Biochemist: The target is the transcriptional regulator ModE from Gammaproteobacteria.

Target sequence: MKNTEILLTIKLQQALFIDPKRVRLLKEIQQCGSINQAAKNAKVSYKSAWDHLEAMNKISPRPLLERNTGGKNGGGTALTTYAERLLQLYDLLERTQEHAFHILQDESVPLDSLLTATARFSLQSSARNQFFGRVAQQRIIDSRCVVDVNVQGLPTPLQVSITTKSSARLKLITEKEVMLMFKAPWVKISEQPLANQPNQFPVNIKSLNEEEAILQFAESNIEFCATVHQPNQWQIEQQVWIHIDQEQIILATLG

Starting minibinder: LSENQVRITSVLYIFQDENGEWKYTVITIIETADRLIYIEYDSDGRSIIEEYLNGKRIRRIRN

Co-folded model of the target and the binder:
Amino acid sequence: MKNTEILLTIKLQQALFIDPKRVRLLKEIQQCGSINQAAKNAKVSYKSAWDHLEAMNKISPRPLLERNTGGKNGGGTALTTYAERLLQLYDLLERTQEHAFHILQDESVPLDSLLTATARFSLQSSARNQFFGRVAQQRIIDSRCVVDVNVQGLPTPLQVSITTKSSARLKLITEKEVMLMFKAPWVKISEQPLANQPNQFPVNIKSLNEEEAILQFAESNIEFCATVHQPNQWQIEQQVWIHIDQEQIILATLG
Amino acid sequence: LSENQVRITSVLYIFQDENGEWKYTVITIIETADRLIYIEYDSDGRSIIEEYLNGKRIRRIRN
């Protein structure tokens, strides 16, 4: 097993905002309520800890620390809600990089898929659904180009509608590797398939919370993410259909 | 780096453009003993991916 070091830095308006050392310091303050003790726990000098905190506070759009008044321990320091959300975001981004590394360790994954997986982590945006595939064919319909994309694990191509100008810019040819992206709100869930619509798949609800559902196609590792407005309408293990509007899918190339 | 070590370094730049719109750029470097993979993406969908083997660039992909 390879030893992996992950170093994530966030710069805000060209200034260093947070990095692994500063995250460690904030986490120690969160746990112990004392900057002095947090510095000791993070194995940095007291002066260094204060210098880091001052630098972060100078560029942070909202306060990171707040003083506890006269509490059980006679006062101390706590993270603000903003700082706690910042730490949660940092942890999410860091875990996403670890997932990319696990894909890198899989010798069965070709080099092009490695670059594709790394590109996926760099596109960590609101597009929760990302798939890689190869162009099967394309057709011109009413001044739009409909591109069929084969995705491993799906029984039928995904159909993507783009402008003819976009098709030319992307230089699409048969077998060209592409990436498909669409947001969770763009995945519709229904109990029955919709008549005469492309991009429909029977799926099982694998997980469900107040905001999202994870939907698994058959017994494959293909999963979709959909926004859920009324989570009590659905149940885990329920078989449903998804539909994805072909005009909502973003198509990108790696070359 | 030794044969069994991997280093992943990422920098997320968050900034405002000329119109005050929030943008980002992510630069990720993956280093192994003999490979370096440089990846840059931005919020406009532009990307550059470069791969180096033993210090020599062997691939460049641009979107």

Every structure and binding outcome here is a prediction, with no measurement behind it.

The first step is R7Q+Q16R, in the binder's first strand. R7 forms a salt bridge with target E5 and lies against target L7, while Q16 hydrogen-bonds to target Q13. Is the effect on affinity positive, negative, or null?

Structural biologist: Negative, as predicted, and no reliable bound structure emerges. Glutamine lacks the charge for that salt bridge, which may matter, though Q16R could contribute.

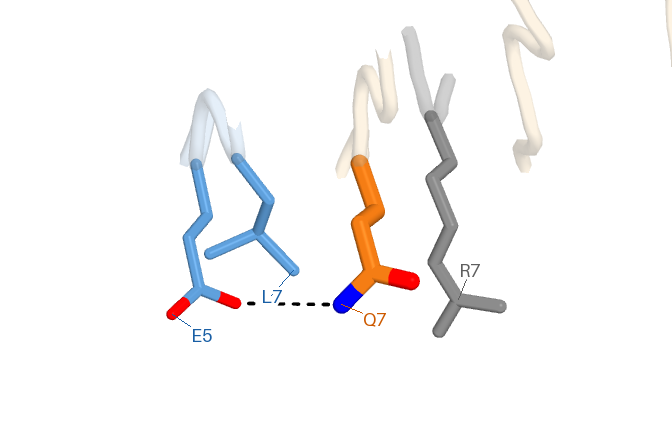
R7Q beside target E5 and L7, with the old side chain gray, the new one orange and target residues blue. Throughout, dashed lines are the polar contacts of just the one model drawn; only those that persist from model to model count as bonds in the text.

Biochemist: In I8Y+Y41H, I8 pairs its backbone with target E5 and L7 and touches target T4 and F101. Y41, in strand three, meets target S122. What happens to complex formation?

Structural biologist: It is predicted to be disfavoured, with no clear docking. Tyrosine may be too bulky for the isoleucine's place, but the two mutations are not separated.

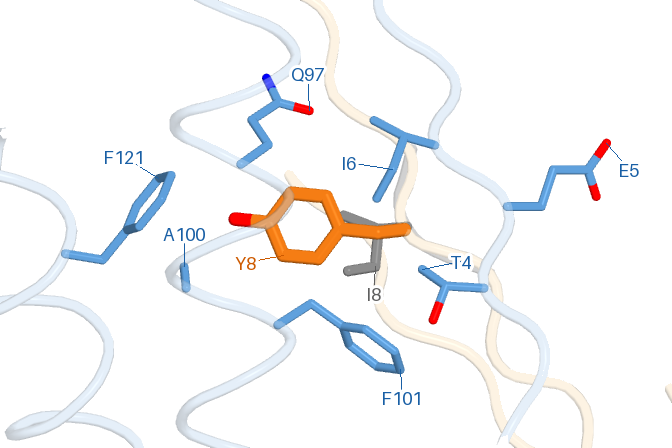
I8Y among target T4, I6, Q97 and F101.

Biochemist: V6T+I14L changes both ends of strand one. Besides pairing backbones with the target, V6 touches its K2 and F101, and I14 its L12. Does this favour binding or disfavour it?

Structural biologist: Disfavours it, in the model, leaving the placement uncertain. Threonine adds polarity near an aromatic ring, and leucine gives up the beta branching that suits strands. Either could hurt.

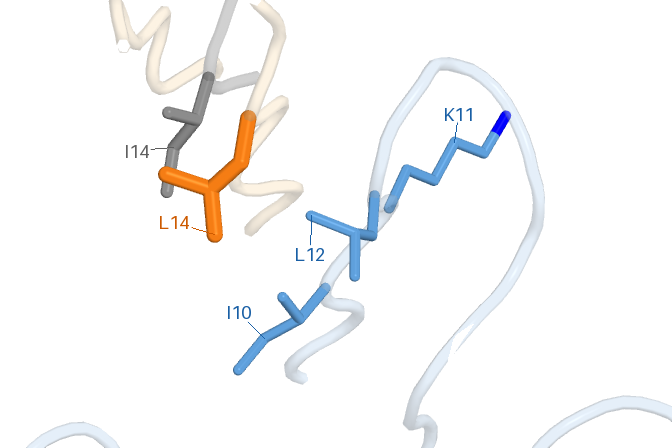
I14L beside target I10, K11 and L12.

Biochemist: R7N+R59Y replaces the arginine bridging to target E5 and one in strand five that rests on target L111. What is the effect on affinity?

Structural biologist: Predicted negative, with no dependable complex to inspect. Both steps removing R7 fare worse, suggesting that its charge helps, though neither isolates it.

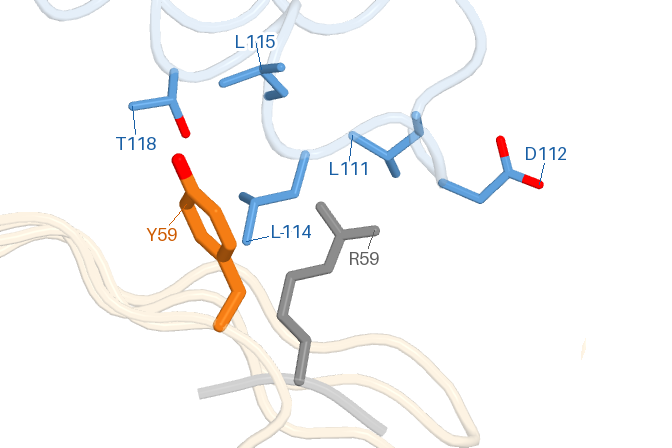
R59Y near target L111, D112 and L115.

Biochemist: In E3D+I39V, loop residue E3 grazes target K2, and I39 in strand three contacts target T118. What do you expect for complex formation?

Structural biologist: It is predicted to be about unaffected, so the parent stays. The binder shifts, with V39 meeting target L114 and D3 still grazing target K2. Shorter side chains of similar chemistry seem tolerated here.

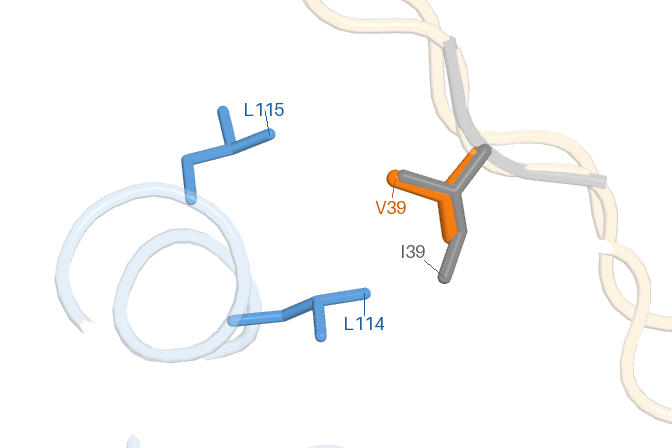
I39V near target L114 and L115, with the old binder overlaid on the new pose.

Biochemist: Next is L12Y+I37M+Y41E. Binder L12 pairs with the backbone of target T9 and K11 and touches target I10. In strand three, I37 brushes target L114 and Y41 meets target S122. Is binding favoured or disfavoured?

Structural biologist: Neither, it seems from the prediction, and the parent stays. In a shifted pose, Y12 also reaches target L8 and L93, M37 remains marginal, and E41 has no lasting contact. A gain at 12 might offset a loss at 41.

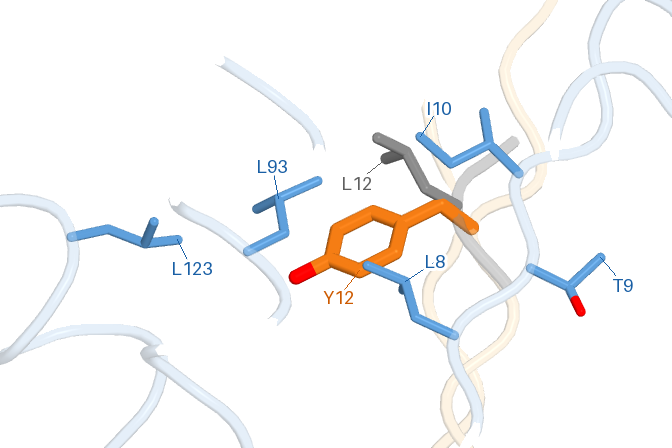
L12Y among target L8, I10 and L93.

Biochemist: V11L+R59Q alters a first-strand valine lying against target K11 and the arginine on target L111. Is the effect on affinity positive, negative, or null?

Structural biologist: The computed effect is negative. Leucine may support the strand less well than valine, but without a trustworthy complex the cause stays open.

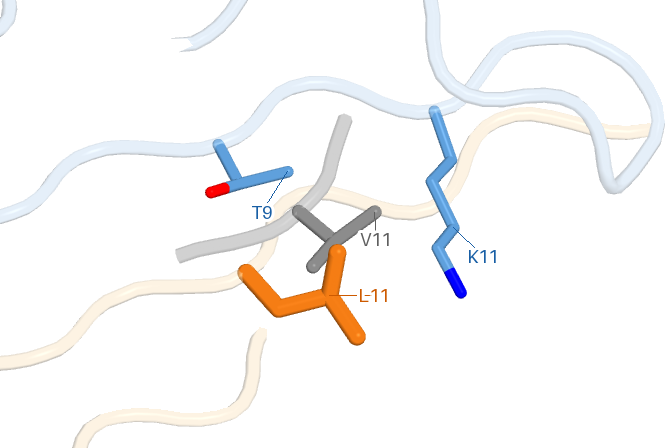
V11L beside target T9 and K11.

Biochemist: In S10N+V11A+I61T, S10 pairs with the backbone of target L7 and T9 and hydrogen-bonds to target Q97. V11 touches target K11, and I61 in strand five touches target L254. How does complex formation fare?

Structural biologist: It is predicted to be strongly disfavoured, with no convincing arrangement. Asparagine and alanine are both poor strand formers, so together they may weaken the pairing edge. I61T could add to that loss.

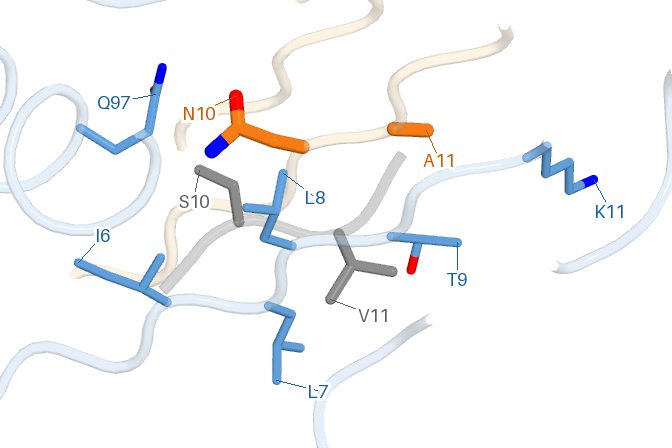
S10N and V11A near target L7, T9, K11 and Q97.

Biochemist: In Q5H+Q16R+E51P, Q5 in strand one skims target N3, Q16 bonds to target Q13, and E51 in strand four contacts target L111. Does this favour binding or disfavour it?

Structural biologist: Disfavours it, by prediction, and the docking is unresolved. Proline lacks a backbone amide hydrogen and may disrupt the binder's own sheet, though it is only one suspect.

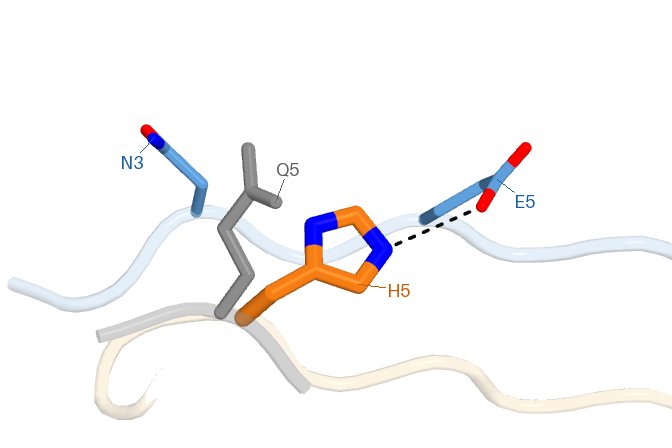
Q5H beside target N3 and E5.

Biochemist: Still on the starting design, take L12Y+Y13D+I48L. Binder L12 touches target I10, Y13 lies against target K11, and I48 in strand four has no stable target contact. What is the effect on affinity?

Structural biologist: Predicted positive, and this becomes the parent. The binder shifts, and Y12 contacts target L8, I10 and L93 while hydrogen-bonding to target Q97. D13 stays against target K11 and bonds to the backbone of target Q14, while binder Q16 loses its hydrogen bond. Tyrosine plausibly suits a hydrophobic patch with a polar rim, but its earlier appearance is neutral, so its companions may matter.

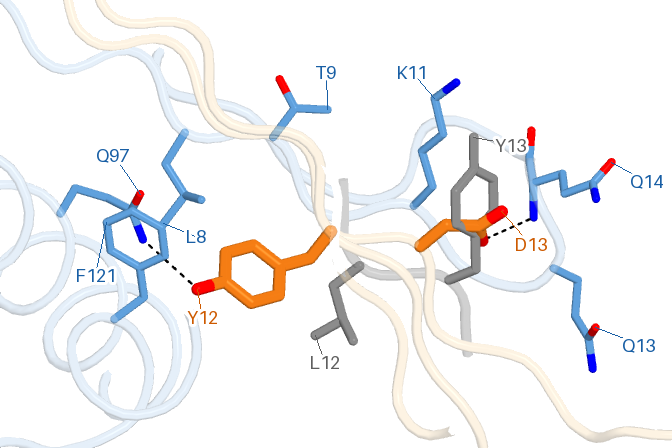
L12Y and Y13D near target L8, K11, Q14 and Q97.

Biochemist: In N4D+S10Q+R46K, loop residue N4 makes a backbone bond with target N3, S10 pairs with the target strand and bonds to its Q97, and R46 in strand four has no regular target partner. What is the outcome for complex formation?

Structural biologist: It is predicted to be disfavoured. The pose moves, yet those bonds persist and Q10 adds packing against target L8 and Q97. The contacts do not explain the decline.

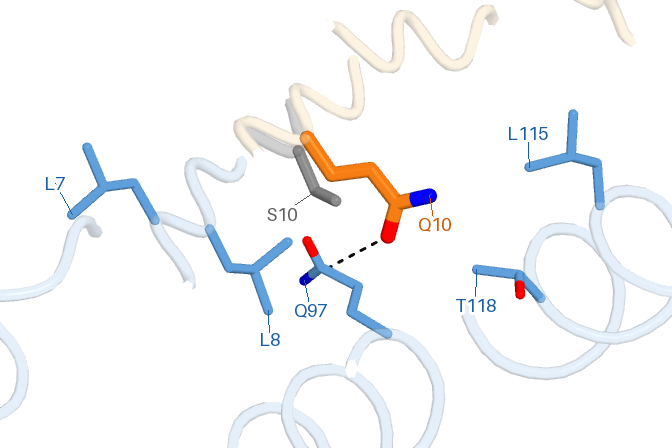
S10Q among target L7, L8 and Q97.

Biochemist: N4D+Q16K combines that loop mutation, opposite target N3, with one at Q16, which now only grazes target Q13. Is binding favoured or disfavoured?

Structural biologist: Neither, the model suggests, so the parent stays. D4 keeps its backbone bond, and K16 bonds through its backbone to target Q13. Such bonds depend little on the side chain, which may explain the tolerance. It also makes N4D a less likely cause of the previous decline.

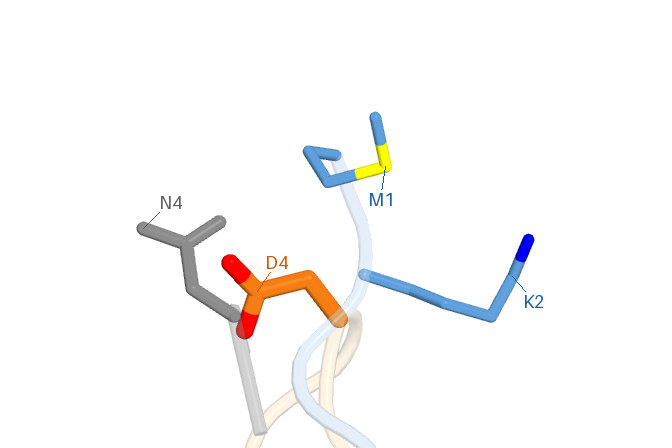
N4D near target M1 and K2.

Biochemist: Consider Y12T+I14M+Y24W. Y12 engages target L8, I10, L93 and Q97, I14 touches target L12, and Y24 in strand two has no consistent target contact. Is the effect on affinity positive, negative, or null?

Structural biologist: Negative, as modelled. T12 keeps only its backbone bonds, and in the shifted pose S10 loses its bond to target Q97. M14 preserves the old contacts, and W24 reaches target L123. Losing the ring at 12 is the likeliest cost.

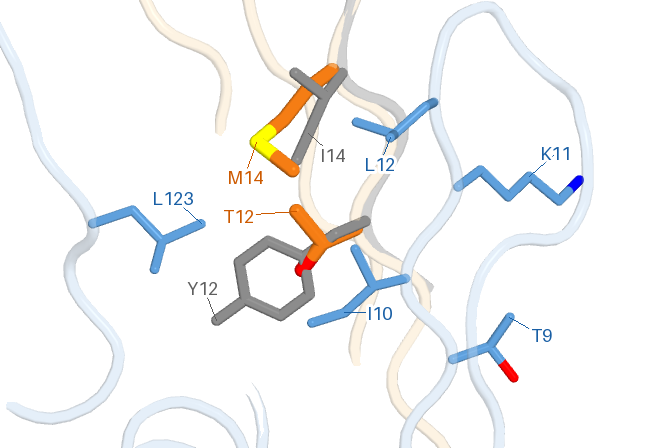
Y12T and I14M near target I10, L12 and L123, with the old binder overlaid on the new pose.

Biochemist: Y24D+R46Y changes strands two and four, where neither old residue steadily touches the target. What happens to complex formation?

Structural biologist: It is predicted to be favoured, giving a new parent. D24 forms a salt bridge with target R120, and the binder shifts so that I14 reaches target A119 and L123. Y46 still has no firm contact, so the charge pair is the likelier reason, though it is not isolated.

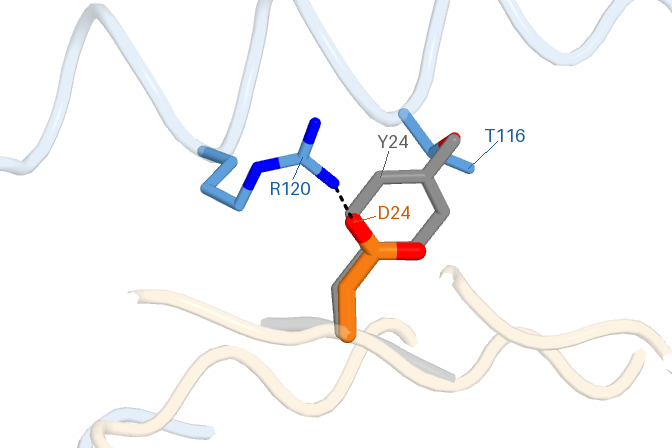
Y24D beside target T116 and R120, with the old binder overlaid on the new pose.

Biochemist: In E3D+T28S+K56E, E3 now bonds through its backbone to target K2, T28 in strand two brushes target Q97, and K56 in strand five has no persistent target contact. Does this favour binding or disfavour it?

Structural biologist: Favours it, in the prediction, and all three are kept. D3 loses its contact, S28 still brushes target Q97, and E56 gains none. Elsewhere, binder S43 gains hydrogen bonds to target S113 and R120 and packing against target A117. The mutated residues' own contacts do not explain the gain, so it may be indirect.

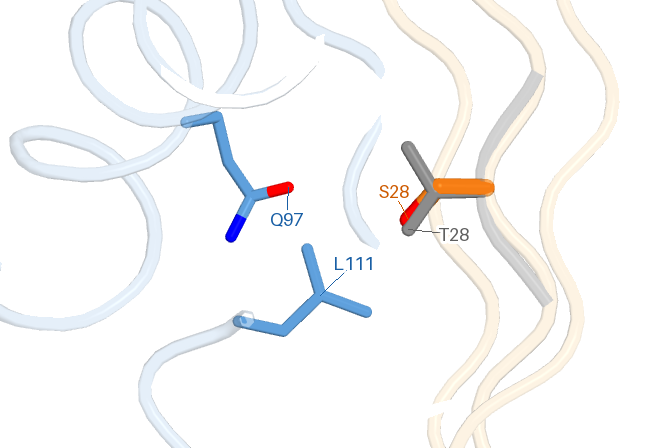
T28S with target Q97 and L111.

Biochemist: Which design is best overall?

Structural biologist: The one carrying E3D+L12Y+Y13D+Y24D+T28S+R46Y+I48L+K56E. It is predicted to bind far better than the start, with a confidently modelled interface.

Final sequence: LSDNQVRITSVYDIFQDENGEWKDTVISIIETADRLIYIEYDSDGYSLIEEYLNGERIRRIRN

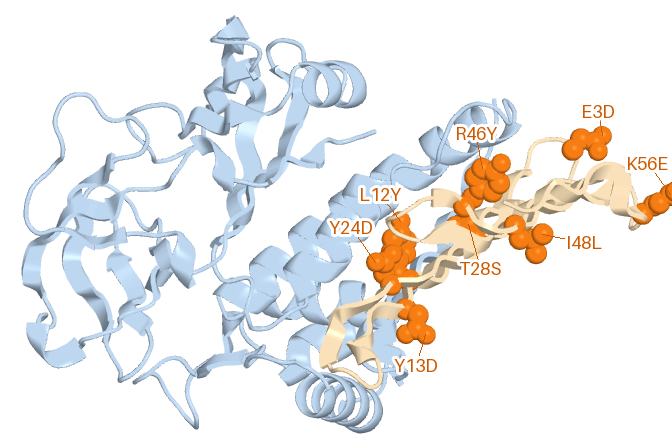
The final complex, with the target pale blue, the binder pale orange and side chains that differ from the start as orange spheres.

Biochemist: What does this target want from a binder?

Structural biologist: The predictions favour an edge strand, binder positions 6 to 14, whose backbone pairs with target N3 to Q13. Along it they favour beta-branched hydrophobic residues at 6, 8, 11 and 14, arginine at 7 facing target E5, and a small serine at 10 bonding to target Q97. Tyrosine at 12 covers target L8, I10 and L93, with aspartate at 13 beside target K11.

Beyond that strand, they favour surrounding target R120 with an acid at binder position 24, packing from I14 and W22, and a hydrogen bond from S43.

They argue against removing the charge at 7, enlarging 8 or 10, shrinking 12, or placing proline or other poor strand formers where the sheet relies on backbone pairing. Every step combines mutations, so these preferences for single positions remain inferences.